User: How does this starting minibinder sit on its target, an antibiotic biosynthesis monooxygenase from Pseudomonadota?

Target: MSAFNVVRFRVKPGQEAAFVDAHRDLAPAWPGLRRFALVQTGASSFCLIGEWQDMASIAAARPAMGAQLDRFRALLEDLGGGLGVTDPVSGEAVLEVQQVSAPTGP

Starting design: SREDVELLRRAFRRMGGYLTPEMLREFASLDDAALAGVAREVADGLPADEFSEEERERVARLIRARVERYREARR

Expert: All structures and binding changes here are computed predictions, not observations. The binder's first helix and following loop hydrogen-bond to target Gly82, Arg73 and Thr86. Its second helix lies against target Met55, Ala59 and Arg62, and its third covers Ala60 and Pro63. Each candidate is made from and compared with the parent, the best design so far.

User: What does Glu26Arg do?

Expert: It comes out far behind in the prediction. In the binder's second helix, Glu26 forms a salt bridge with target Arg62, hydrogen-bonds to Ser90 and rests against Met55, Ile58 and Ala59. The candidate cannot be placed reliably; repulsion from Arg62 is a plausible cause.

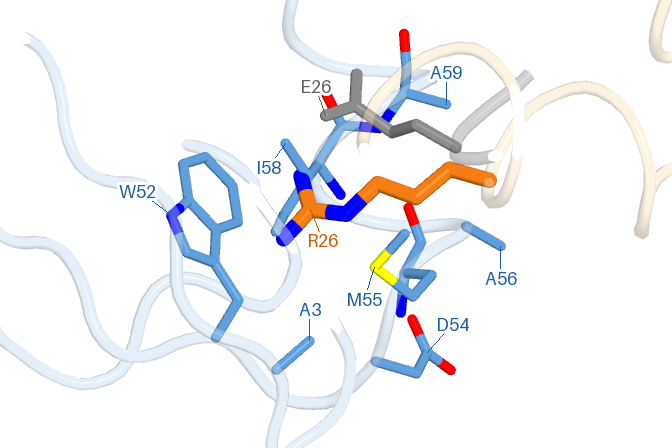
Glu26Arg overlaid on the parent's pose, with the old side chain gray, the new one orange and target residues, including Met55 and Ile58, blue. Throughout, dashed lines are the polar contacts of just the one model drawn; the discussion ignores those that don't recur across predictions.

User: And Met15Leu + Ala43Leu?

Expert: The pair is far inferior by the score. Binder Met15, in the first helix, touches target Pro63 and Gly66, while Ala43, in the third, has no steady target contact. The new pose is uncertain, and neither replacement can be singled out.

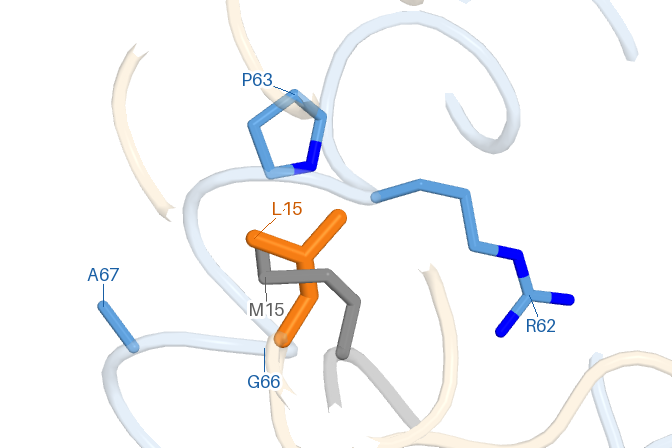
Met15Leu overlaid on the parent's pose near target Pro63 and Gly66.

User: What about Glu26Leu?

Expert: The modelled interaction gets much weaker, with no dependable pose. Leucine offers nonpolar packing but cannot replace the bonds to target Arg62 and Ser90, suggesting that packing alone is insufficient here.

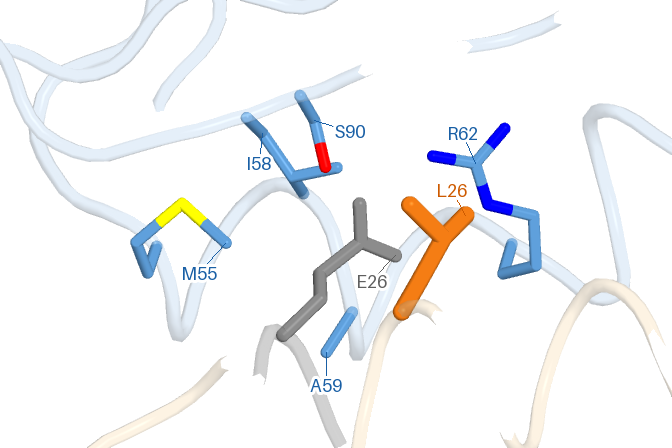
Glu26Leu beside target Arg62 and Ser90.

User: And Met15Leu alone?

Expert: It is about level by the score, so the parent stays. Leucine only grazes target Gly66 and Leu69, and binder Arg13 loses its hydrogen bond to target Gly82. This implicates Ala43Leu, alone or in combination, in the pair's decline.

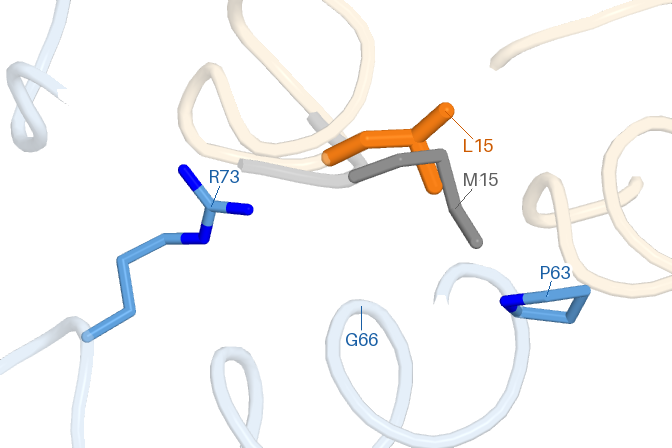
Met15Leu with target Pro63, Gly66 and Arg73.

User: How does Glu26Asp fare?

Expert: It comes out behind in the prediction, and its placement is uncertain. Aspartate keeps the charge but is one carbon shorter, so it may reach target Arg62 and Ser90 less well.

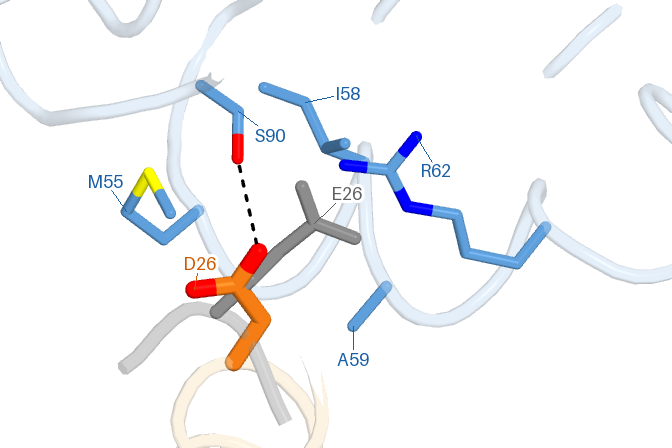
Glu26Asp near target Arg62 and Ser90.

User: What happens with Met23Phe?

Expert: The modelled interaction gets much stronger, and this becomes the parent. At this second-helix position, methionine lies against target Arg62. Phenylalanine keeps that contact and adds Pro88, perhaps because its broad ring spans both.

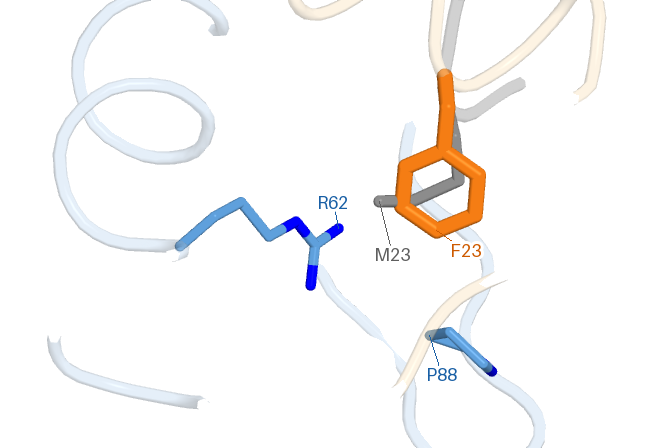
Met23Phe with target Arg62 and Pro88.

User: And Ser29Asp?

Expert: By the score, it is far inferior. Binder Ser29, in the second helix, touches target Met55 and hydrogen-bonds to the Ala56 backbone. Aspartate loses these contacts and sits near target Glu92, which probably repels it. Binder Arg13 also loses its bond to target Gly82.

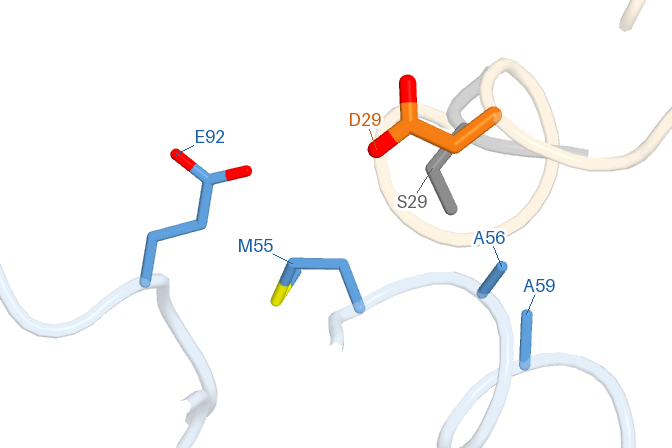
Ser29Asp with target Met55, Ala56 and Glu92.

User: What does Phe27Gln do?

Expert: It falls far behind in the prediction. The binder's second-helix ring leans on target Arg62, and flexible, polar glutamine may be a poor substitute for that flat surface. No reliable pose emerges.

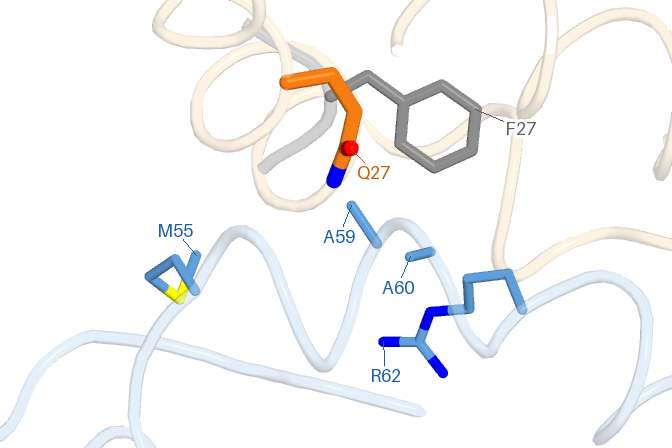
Phe27Gln overlaid on the parent's pose near target Ala59 and Arg62.

User: How about Arg14Tyr?

Expert: The modelled interaction gets much weaker. Binder Arg14, in the first helix, pairs with target Asp70 and bonds through its backbone to Arg73, despite their like charges. Tyrosine cannot form that salt bridge, which may explain the unsettled pose.

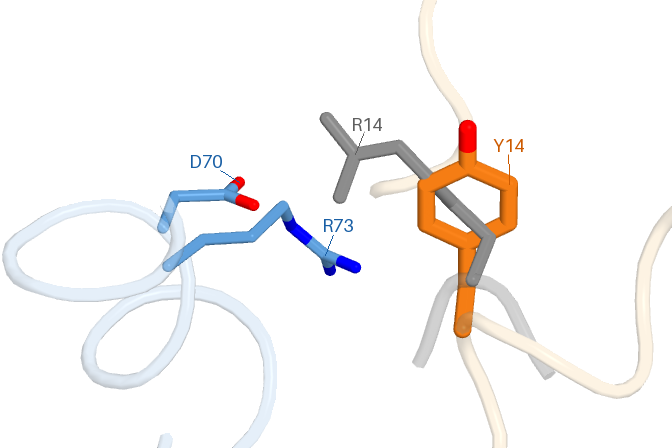
Arg14Tyr overlaid on the parent's pose beside target Asp70 and Arg73.

User: And Val38Trp?

Expert: This candidate is far inferior by the score. Valine in the binder's third helix fits against target Ala60 and Pro63. Tryptophan may be too bulky there, though its position is too uncertain to show a clash.

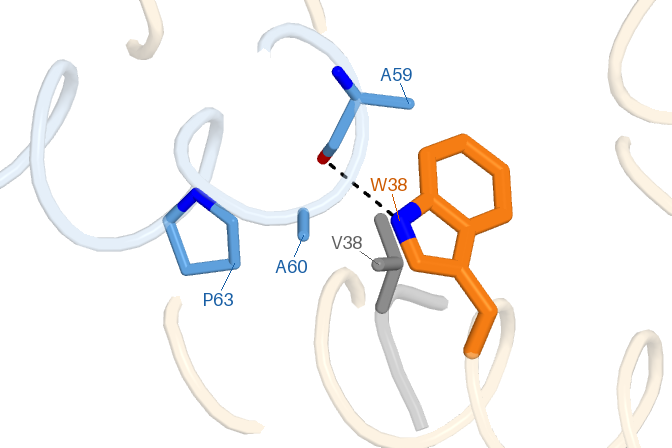
Val38Trp near target Ala59, Ala60 and Pro63.

User: What about Tyr18Asn + Phe23Met?

Expert: The pair comes out ahead in the prediction and becomes the parent. In the binder's loop, Tyr18 touches target Leu83 and bonds to its backbone, whereas asparagine only brushes Gly82, Leu83, Thr86, Asp87 and Pro88. Binder Met23 keeps the packing against target Arg62 but not Pro88.

With methionine restored, only Tyr18Asn separates this candidate from the start, so it accounts for the predicted gain over that design. The contacts do not explain why.

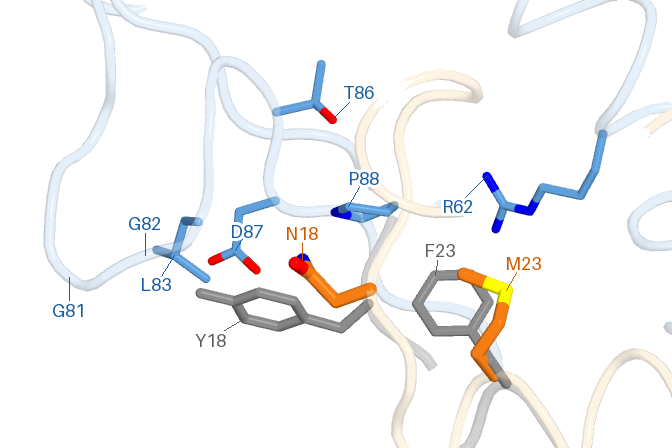
Tyr18Asn + Phe23Met with target Arg62, Leu83, Asp87 and Pro88.

User: How does Gly17Val fare?

Expert: It is far superior by the score and is carried forward. The binder's loop glycine barely reaches target Thr86 and Pro88, while valine nestles against Arg62 and Pro88. Filling that space seems to outweigh the lost packing of binder Arg14 against target Arg73.

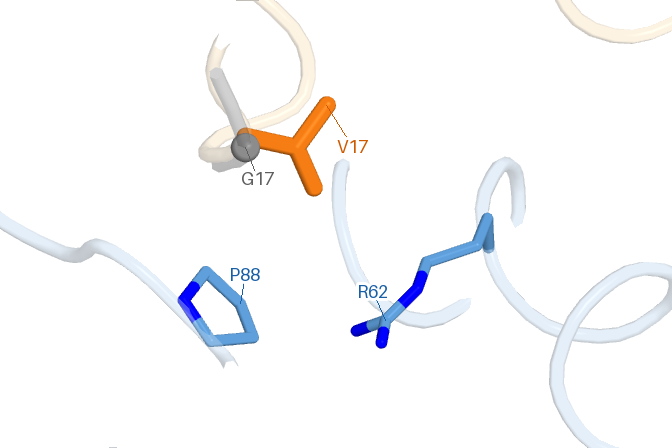
Gly17Val beside target Arg62 and Pro88.

User: And Glu26Gln?

Expert: The modelled interaction gets much weaker, without a trustworthy pose. Glutamine has glutamate's length and can hydrogen-bond, but is neutral, which points to the importance of the salt bridge with target Arg62.

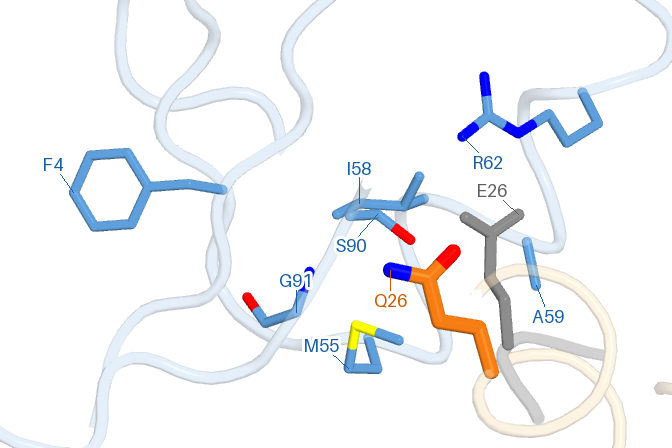
Glu26Gln overlaid on the parent's pose near target Arg62 and Ser90.

User: What about Glu26Ile + Phe27Asp?

Expert: Together they land far behind in the prediction, with no clear placement. The salt bridge and the ring that meet target Arg62 are both removed, and their effects cannot be separated here.

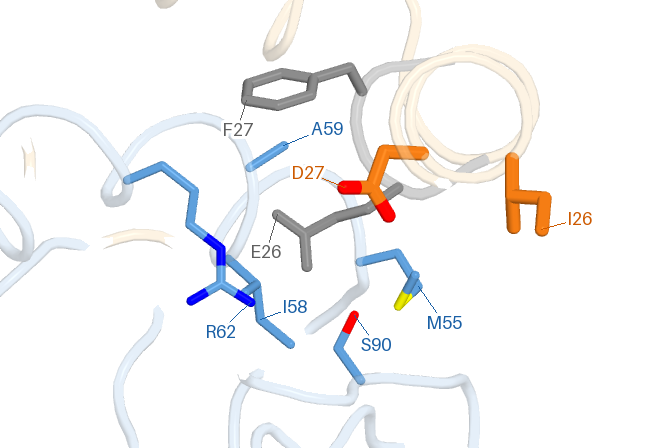
Glu26Ile + Phe27Asp overlaid on the parent's pose near target Ala59 and Arg62.

User: What does Gly16His do?

Expert: It is far inferior by the score. Histidine keeps the binder loop's backbone bond to target Thr86, adds a hydrogen bond to Asp70 and touches Gly66, Leu69 and Arg73. However, binder Arg14 loses its backbone bond to target Arg73. A side chain here may distort the loop, costing more than the added contacts return.

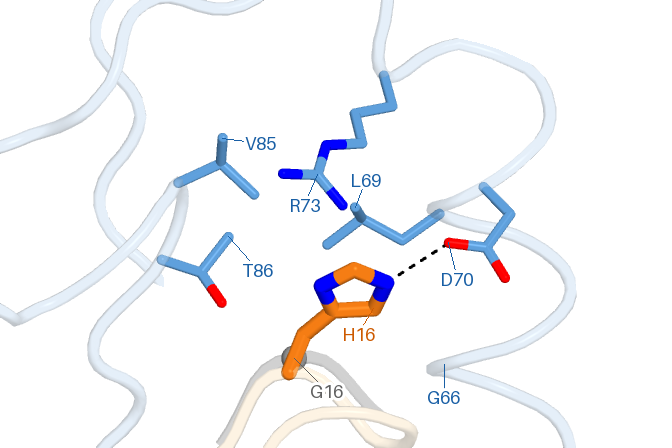
Gly16His among target Leu69, Asp70, Arg73 and Thr86.

User: And Gly16Leu + Glu26Asp?

Expert: The modelled interaction gets much weaker, and the pose is unresolved. Leucine adds bulk where the binder's loop meets target Thr86, while aspartate shortens the reach toward Arg62. Either or both could be responsible.

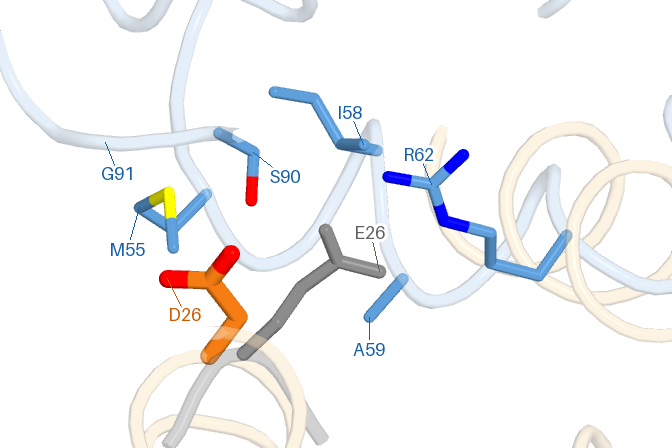
Glu26Asp overlaid on the parent's pose beside target Arg62 and Ser90.

User: How about Met23Glu?

Expert: It comes out far behind in the prediction. In this parent, binder Met23 only skims target Arg62 and Pro88, and the candidate has no reliable pose, so contacts explain little. Since methionine and phenylalanine are both tolerated, the position may need a nonpolar residue.

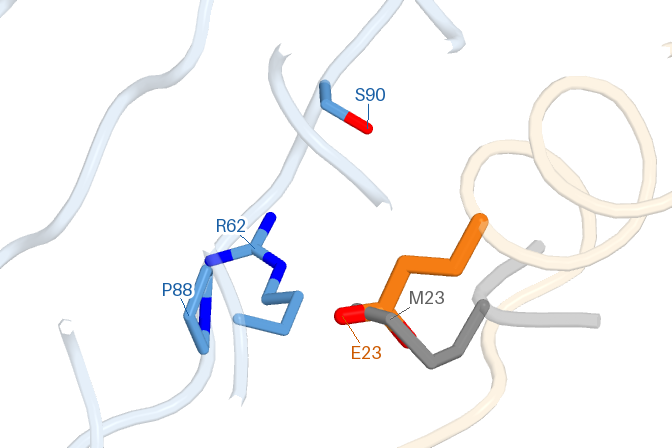
Met23Glu overlaid on the parent's pose near target Arg62 and Pro88.

User: Which design is best overall?

Expert: The one carrying Gly17Val + Tyr18Asn, which is far superior to the start by the score. In its confidently predicted interface, binder Asn18 hydrogen-bonds to target Asp87 and the Leu83 backbone.

Final design: SREDVELLRRAFRRMGVNLTPEMLREFASLDDAALAGVAREVADGLPADEFSEEERERVARLIRARVERYREARR

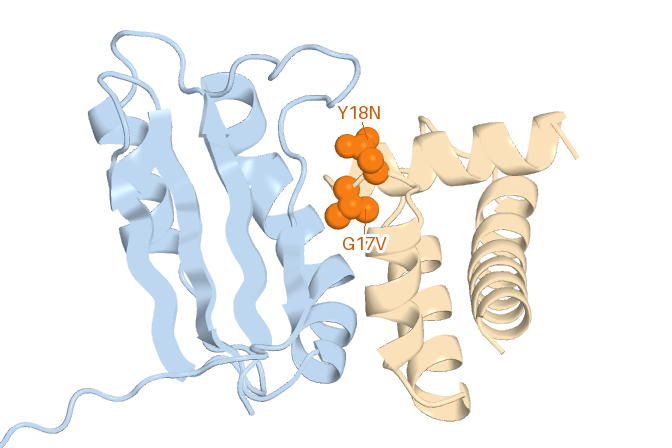
The final complex, with the target pale blue, the binder pale orange and the Gly17Val + Tyr18Asn side chains as orange spheres.

User: What does this target want from a binder?

Expert: The predictions favor surrounding target Arg62: glutamate at binder position 26 for charge and reach, phenylalanine at 27, a nonpolar residue at 23, and valine at 17, which also meets target Pro88. Elsewhere on the binder, they favor arginine at 14 facing target Asp70, glycine at 16, asparagine at 18, serine at 29 and compact valine at 38.

They disfavor shortening Glu26 or changing its charge, adding bulk at binder positions 16 or 38, and placing acids at 23 or 29. Extra contacts do not guarantee a predicted gain, especially when an existing backbone hydrogen bond is lost.